Biochemist: The target is a Roadblock/LAMTOR2 domain-containing protein from a Candidatus Lokiarchaeota archaeon.

Target sequence: MSKAEIEPKLAGIMSEIAEVEGIVAFDPKGDVISGQTIGGDDVQKIAKTASDLLPRLTLLGSSIQKGSPREVTIGLTKGYAIIVFGTKYSIMCFVGEDAKTQLGLLSRQIKEIAN

Starting nanobody, numbered sequentially: EVQLVESGGGVVQPGGSLRLSCVASRITFRYNTMAWYRQTPGNQRDWLATIVNPRKKKYADSVKGRFTVSRDNAKNTVYLQMNSLRPEDTALYYCRDLARGYWGQGTLVTVSS

Structural biologist: Every structure and outcome here is predicted, with no binding measurements involved.

Biochemist: The first trial pairs Y31W in CDR1 with N53Y in CDR2. What happens?

Structural biologist: The predicted effect is strongly negative. Originally, Y31 grazes the target around A11 and S15, and N53 hydrogen-bonds to the backbone of target S15. With both larger rings, the model cannot place the nanobody reliably. Crowding is plausible, but neither swap can be singled out.

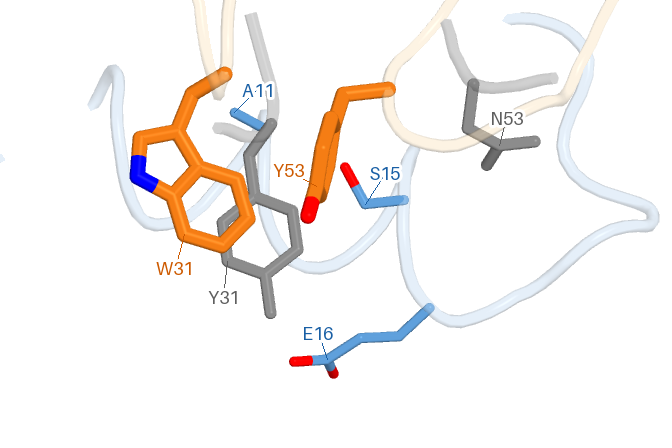
Y31W and N53Y near target A11, S15 and E16, with old side chains gray, new ones orange and target residues blue. Each close-up shows one of several predicted models, with close polar atoms joined by dashes; the text counts only contacts that most of the models share.

Biochemist: What about Y31N together with K57W in CDR2?

Structural biologist: The pair is predicted to boost binding and becomes the reference. Where tyrosine only brushed the target's helix, the smaller, polar N31 settles against A11 and S15 and hydrogen-bonds to S15. Position 57 skims target I38 as either lysine or tryptophan. The visible gain is at 31, though the credit belongs to both swaps together.

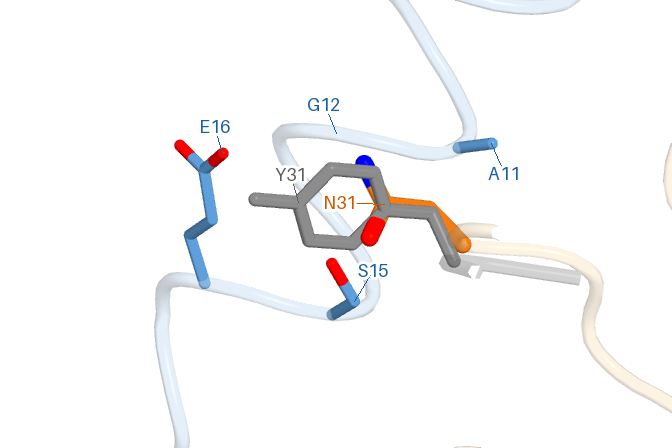
Y31N beside target A11, G12, S15 and E16.

Biochemist: And A99N, in CDR3?

Structural biologist: The modelled interaction is about unchanged, so the reference stays. A99 hydrogen-bonds through its backbone to target S34 and rests on target Q36. Asparagine makes only glancing contacts, and the nanobody's N31 loses its bond to target S15. The contacts don't explain why those losses cost so little.

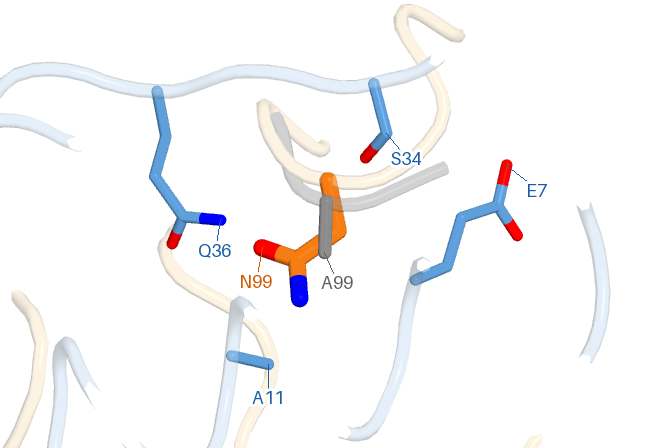
A99N among target E7, A11, S34 and Q36.

Biochemist: Suppose A99N comes with K58V in CDR2.

Structural biologist: That design is far less likely to bind, by the model, and has no dependable pose. In the reference, K58 lies against target I38 and G39, a reach the shorter valine may lack. Since A99N alone is neutral here, suspicion falls on K58V or the combination.

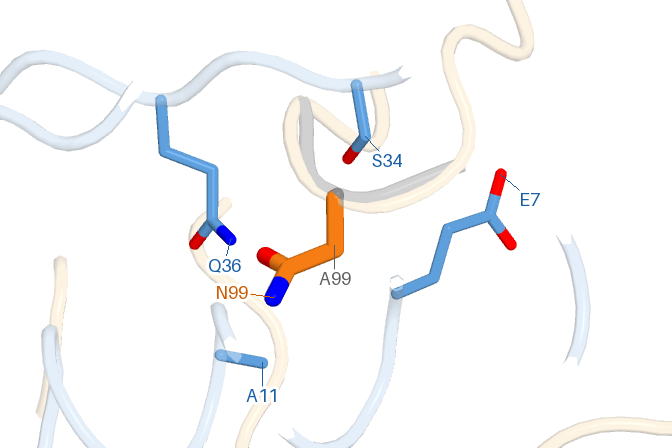
A99N near target E7, A11, S34 and Q36, with the variant laid onto the earlier design's pose.

Biochemist: How does A99N fare with T33N in CDR1?

Structural biologist: The pair underperforms badly in silico. Like threonine, N33 touches and hydrogen-bonds to target Q36, and N99 now bonds to Q36 too, replacing alanine's backbone bond to target S34. However, the nanobody's N31 loses its hold on target A11 and S15. Two amides at Q36 may shift CDR1 off the helix, though T33N is not tested alone.

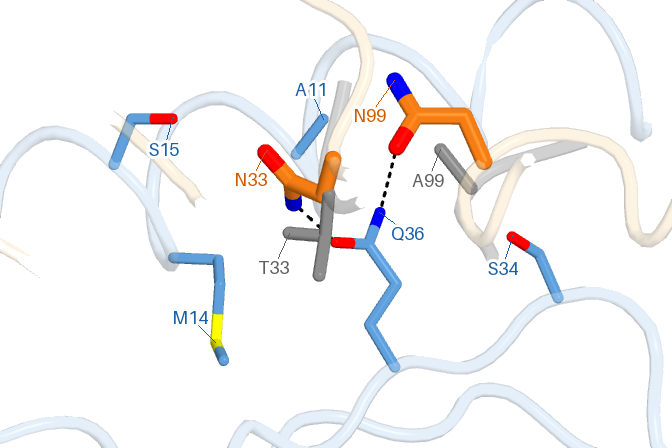
A99N and T33N with target A11, M14, S15, S34 and Q36.

Biochemist: What does T33L do by itself?

Structural biologist: It is predicted to diminish binding. Leucine contacts target M14 and Q36 but has no hydroxyl to keep threonine's hydrogen bond to Q36. In CDR2, V52 loses contact with target M14, and N53 loses its bond to the target's S15 backbone. The extra bulk seems to come at its neighbours' expense.

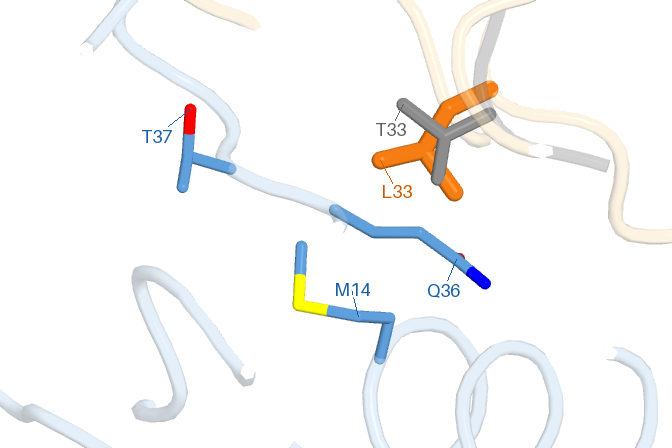
T33L beside target M14, Q36 and T37.

Biochemist: Next is V52P, in CDR2.

Structural biologist: The modelled interaction gets much weaker. Valine sits against target M14 and S15, whereas the proline variant yields no trustworthy pose. Proline restricts the backbone and removes its NH, so it may distort a loop that carries several contacts.

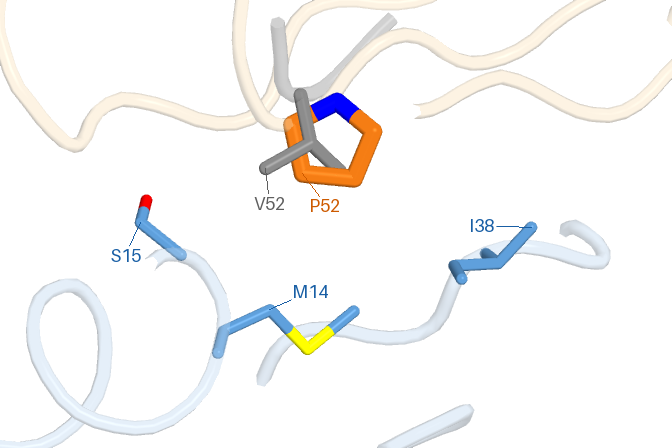
V52P near target M14, S15 and I38.

Biochemist: And T33I, which is branched like threonine?

Structural biologist: The predicted effect is negative. Isoleucine reaches target M14 and Q36, but the hydrogen bond to Q36 goes, as does the packing of the nanobody's N31 on target S15. Branching evidently cannot make up for a larger, wholly nonpolar side chain.

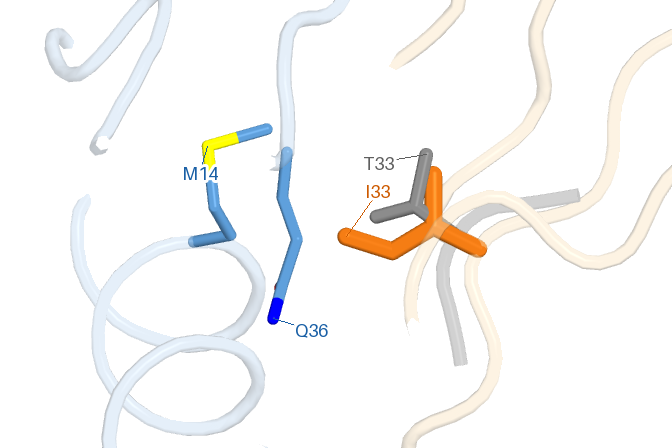
T33I beside target M14 and Q36.

Biochemist: What if N53Q lengthens that side chain by one carbon?

Structural biologist: The design is less likely to bind, by the model. Glutamine keeps asparagine's hydrogen bond to the target's S15 backbone, yet the nanobody's A99 comes away from target Q36. Making the same bond with a longer arm may nudge the whole nanobody.

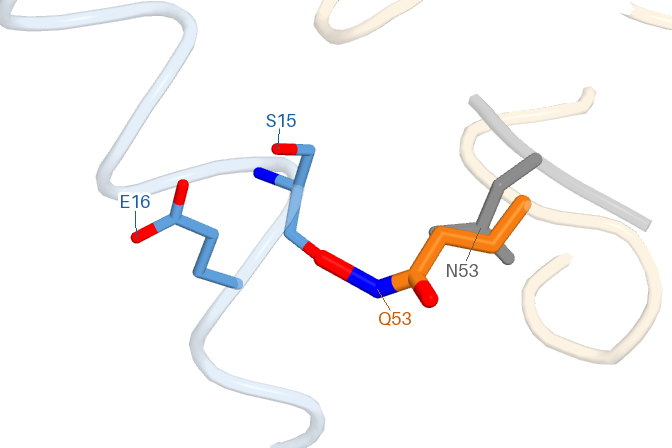
N53Q next to target S15 and E16.

Biochemist: How about L98V, in CDR3?

Structural biologist: It outperforms the reference in silico and replaces it. Leucine only skims the target's strand at G35, Q36 and T37, while valine nestles against Q36. The nanobody's A99 also gains contact with target E7, and its R100 forms a salt bridge there. The shorter side chain probably lets CDR3 sit closer.

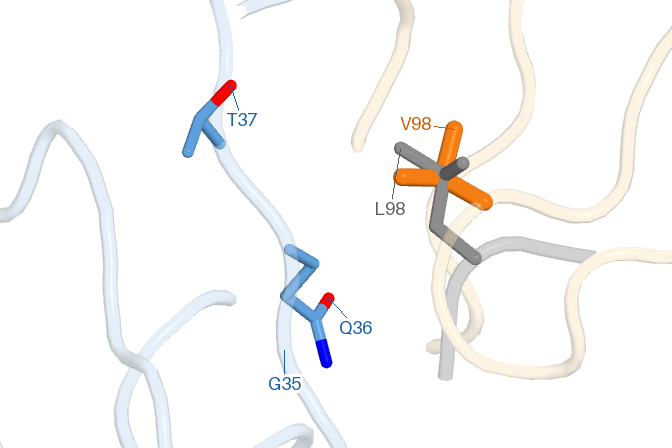
L98V against target G35, Q36 and T37.

Biochemist: Then N32K, in CDR1?

Structural biologist: The modelled interaction gets stronger, making this the new reference. N32 has no steady partner, but lysine is long and positive enough to lie along target E7 and form a salt bridge. That apparently outweighs two losses: the nanobody's R100 gives up its own bridge to E7, and N31 its packing on target A11.

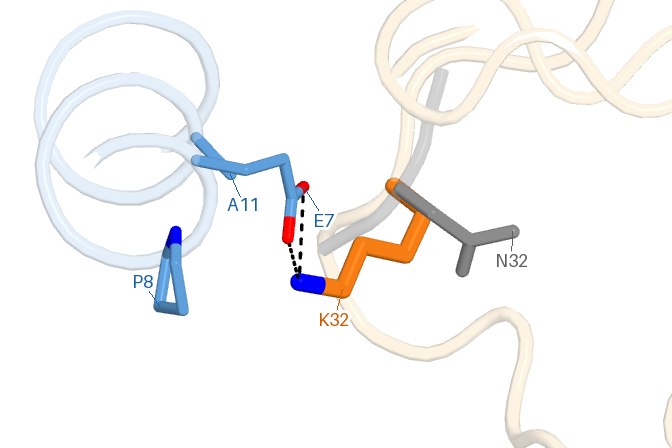
N32K near target E7, P8 and A11.

Biochemist: What comes of N31F next door?

Structural biologist: This swap is predicted to diminish binding. Asparagine now only grazes target A11 and S15, and phenylalanine does no more, although the nanobody's R100 regains its bridge to target E7. The contacts give no clear cause, but aromatic rings at 31 have so far found no snug fit.

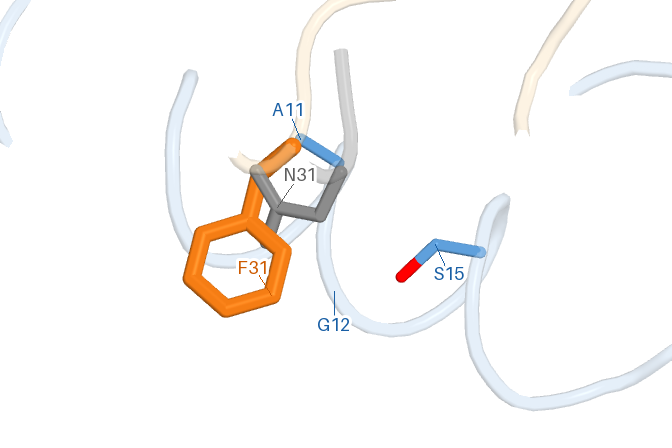
N31F beside target A11, G12 and S15.

Biochemist: Now take W57F and V98R together.

Structural biologist: They underperform in silico. Either ring at 57 makes only slight contact with target I38. Arginine trades valine's packing on target Q36 for hydrogen bonds to the target's T37 side chain and the backbone of T37, G39 and D41. The nanobody's T33 gains packing on Q36, but A99 loses both Q36 and target E7. Arginine may displace CDR3, though W57F could also contribute.

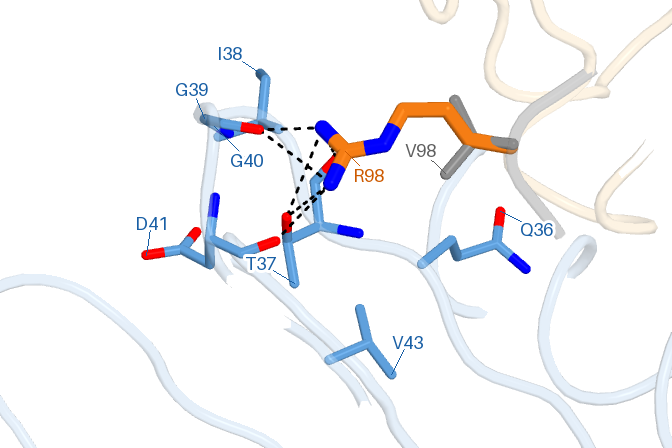
V98R along the target stretch from Q36 to D41, with V43.

Biochemist: What does V52D do?

Structural biologist: It is predicted to diminish binding sharply. Aspartate hardly reaches target M14 and S15, where valine packs, and a charge is probably a poor match for methionine. The nanobody's N53 also loses its bond to the S15 backbone, and R100 takes over from K32 in bridging to target E7.

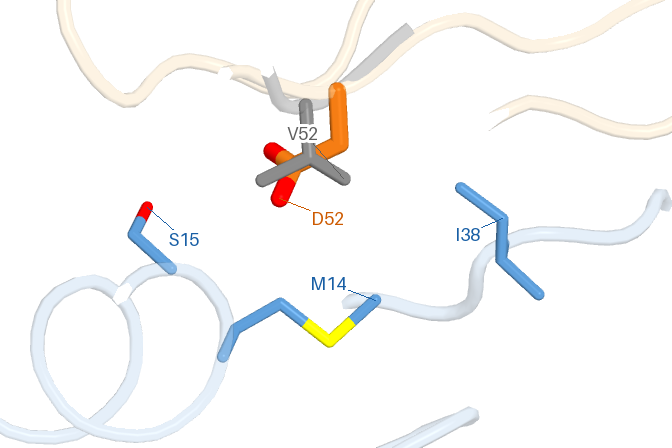
V52D near target M14, S15 and I38.

Biochemist: How does T33L fare on the current reference?

Structural biologist: Here the predicted effect is strongly negative. Leucine again exchanges the hydrogen bond to target Q36 for packing on M14 and Q36. The nanobody's V52 loses M14 and its V98 loses Q36, as though leucine crowds both out. New contacts from N31 to target S15 and from R100 to target E7 do not compensate.

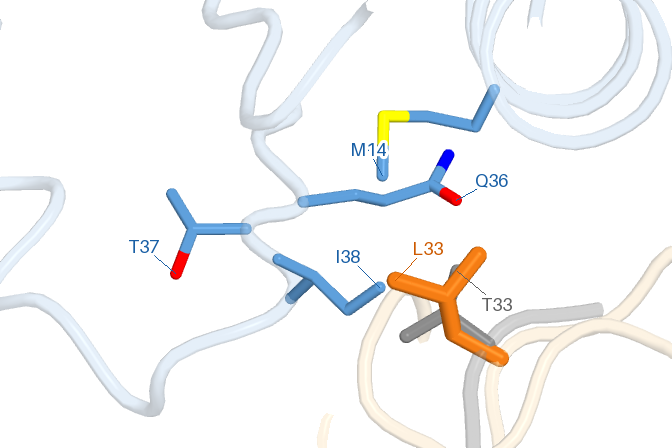
T33L among target M14, Q36, T37 and I38.

Biochemist: And A99N on this same reference?

Structural biologist: The modelled interaction gets weaker. Alanine touches both E7 and Q36 on the target. Asparagine touches and hydrogen-bonds to E7 but leaves Q36, while the nanobody's V52 picks up target I38. The swap was neutral earlier, so alanine may matter more with V98 and K32 in place.

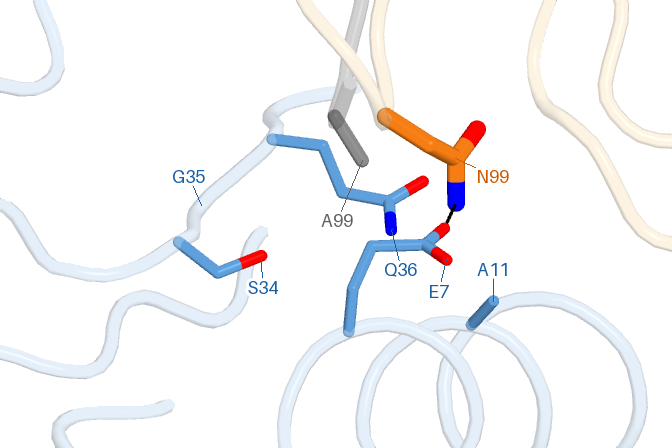
A99N with target E7, A11, S34, G35 and Q36.

Biochemist: What about V98N?

Structural biologist: That variant is much less likely to bind, by the model. Asparagine merely brushes target G35, Q36 and T37, and both valine's packing on Q36 and that of the neighbouring A99 disappear. Considering leucine and arginine as well, this position seems to need something both compact and nonpolar.

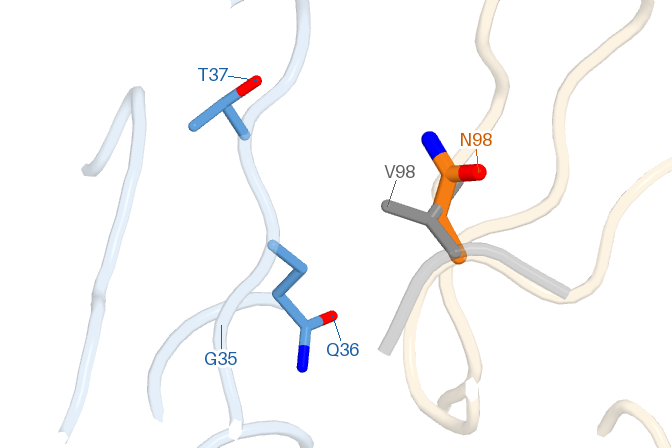
V98N beside target G35, Q36 and T37.

Biochemist: And T33S, which removes just a methyl group?

Structural biologist: It underperforms by a wide margin in silico. Serine keeps the hydrogen bond to target Q36, and the nanobody even gains contacts, from V52 to target I38 and from R100 to target E7 as a salt bridge. The contacts don't account for the drop. Perhaps threonine's methyl fills space or steadies the hydroxyl.

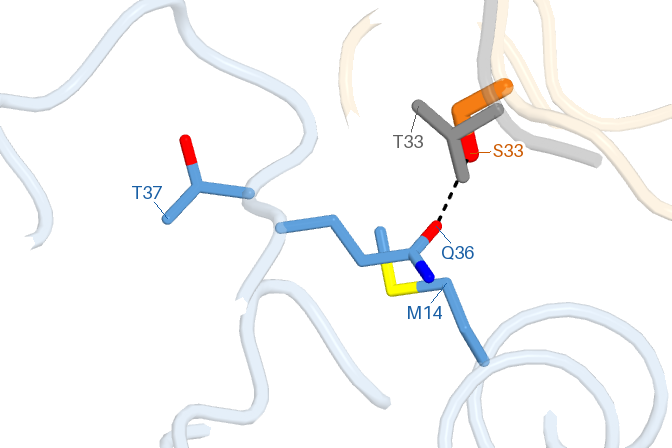
T33S near target M14, Q36 and T37.

Biochemist: Which design comes out best overall?

Structural biologist: The one carrying Y31N, N32K, K57W and L98V. It has a confidently modelled interface and is predicted to bind far better than the start.

Final sequence: EVQLVESGGGVVQPGGSLRLSCVASRITFRNKTMAWYRQTPGNQRDWLATIVNPRKWKYADSVKGRFTVSRDNAKNTVYLQMNSLRPEDTALYYCRDVARGYWGQGTLVTVSS

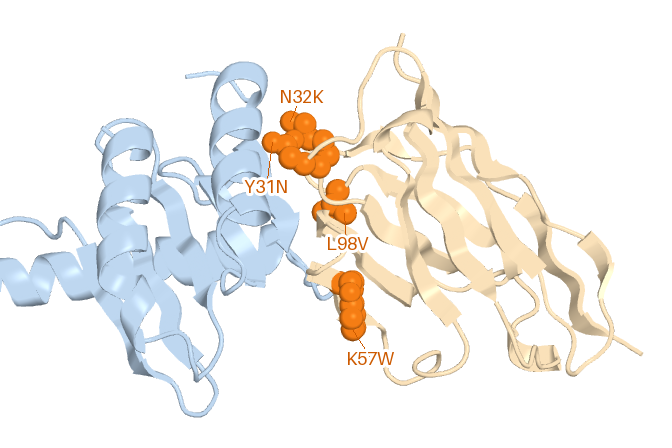
The final complex, with the target pale blue, the nanobody pale orange and side chains that differ from the start as orange spheres.

Biochemist: So what does this target want from a binder?

Structural biologist: The predictions favor a close fit around target Q36, using threonine at nanobody position 33 for a hydrogen bond and small, nonpolar V98 and A99 for packing. On the target's helix, they favor lysine at 32 pairing with E7, which A99 and R100 also touch, valine at 52 against M14 and S15, and the short amide of N53 bonding to the S15 backbone.

The target's loops supply the rest. The nanobody's K56 bonds to the backbone of target M14, I17 and V20, its T50 bonds to the I38 backbone, its K58 rests on I38, and its framework W47 covers G39 and G40. Of these four, only K58 is varied, and only in a pair, so keeping them is cautious rather than proven. N31 and W57 arrive together and end up at the margin of the interface.

The predictions disfavor every replacement tried for T33, proline or aspartate at 52, a longer side chain at 53, aromatic bulk at 31, and long or polar residues at 98. An extra hydrogen bond or salt bridge is no guarantee, since several designs gain one and still fall in predicted binding. The model favors side chains that fit their own spot while leaving the main contacts around them intact.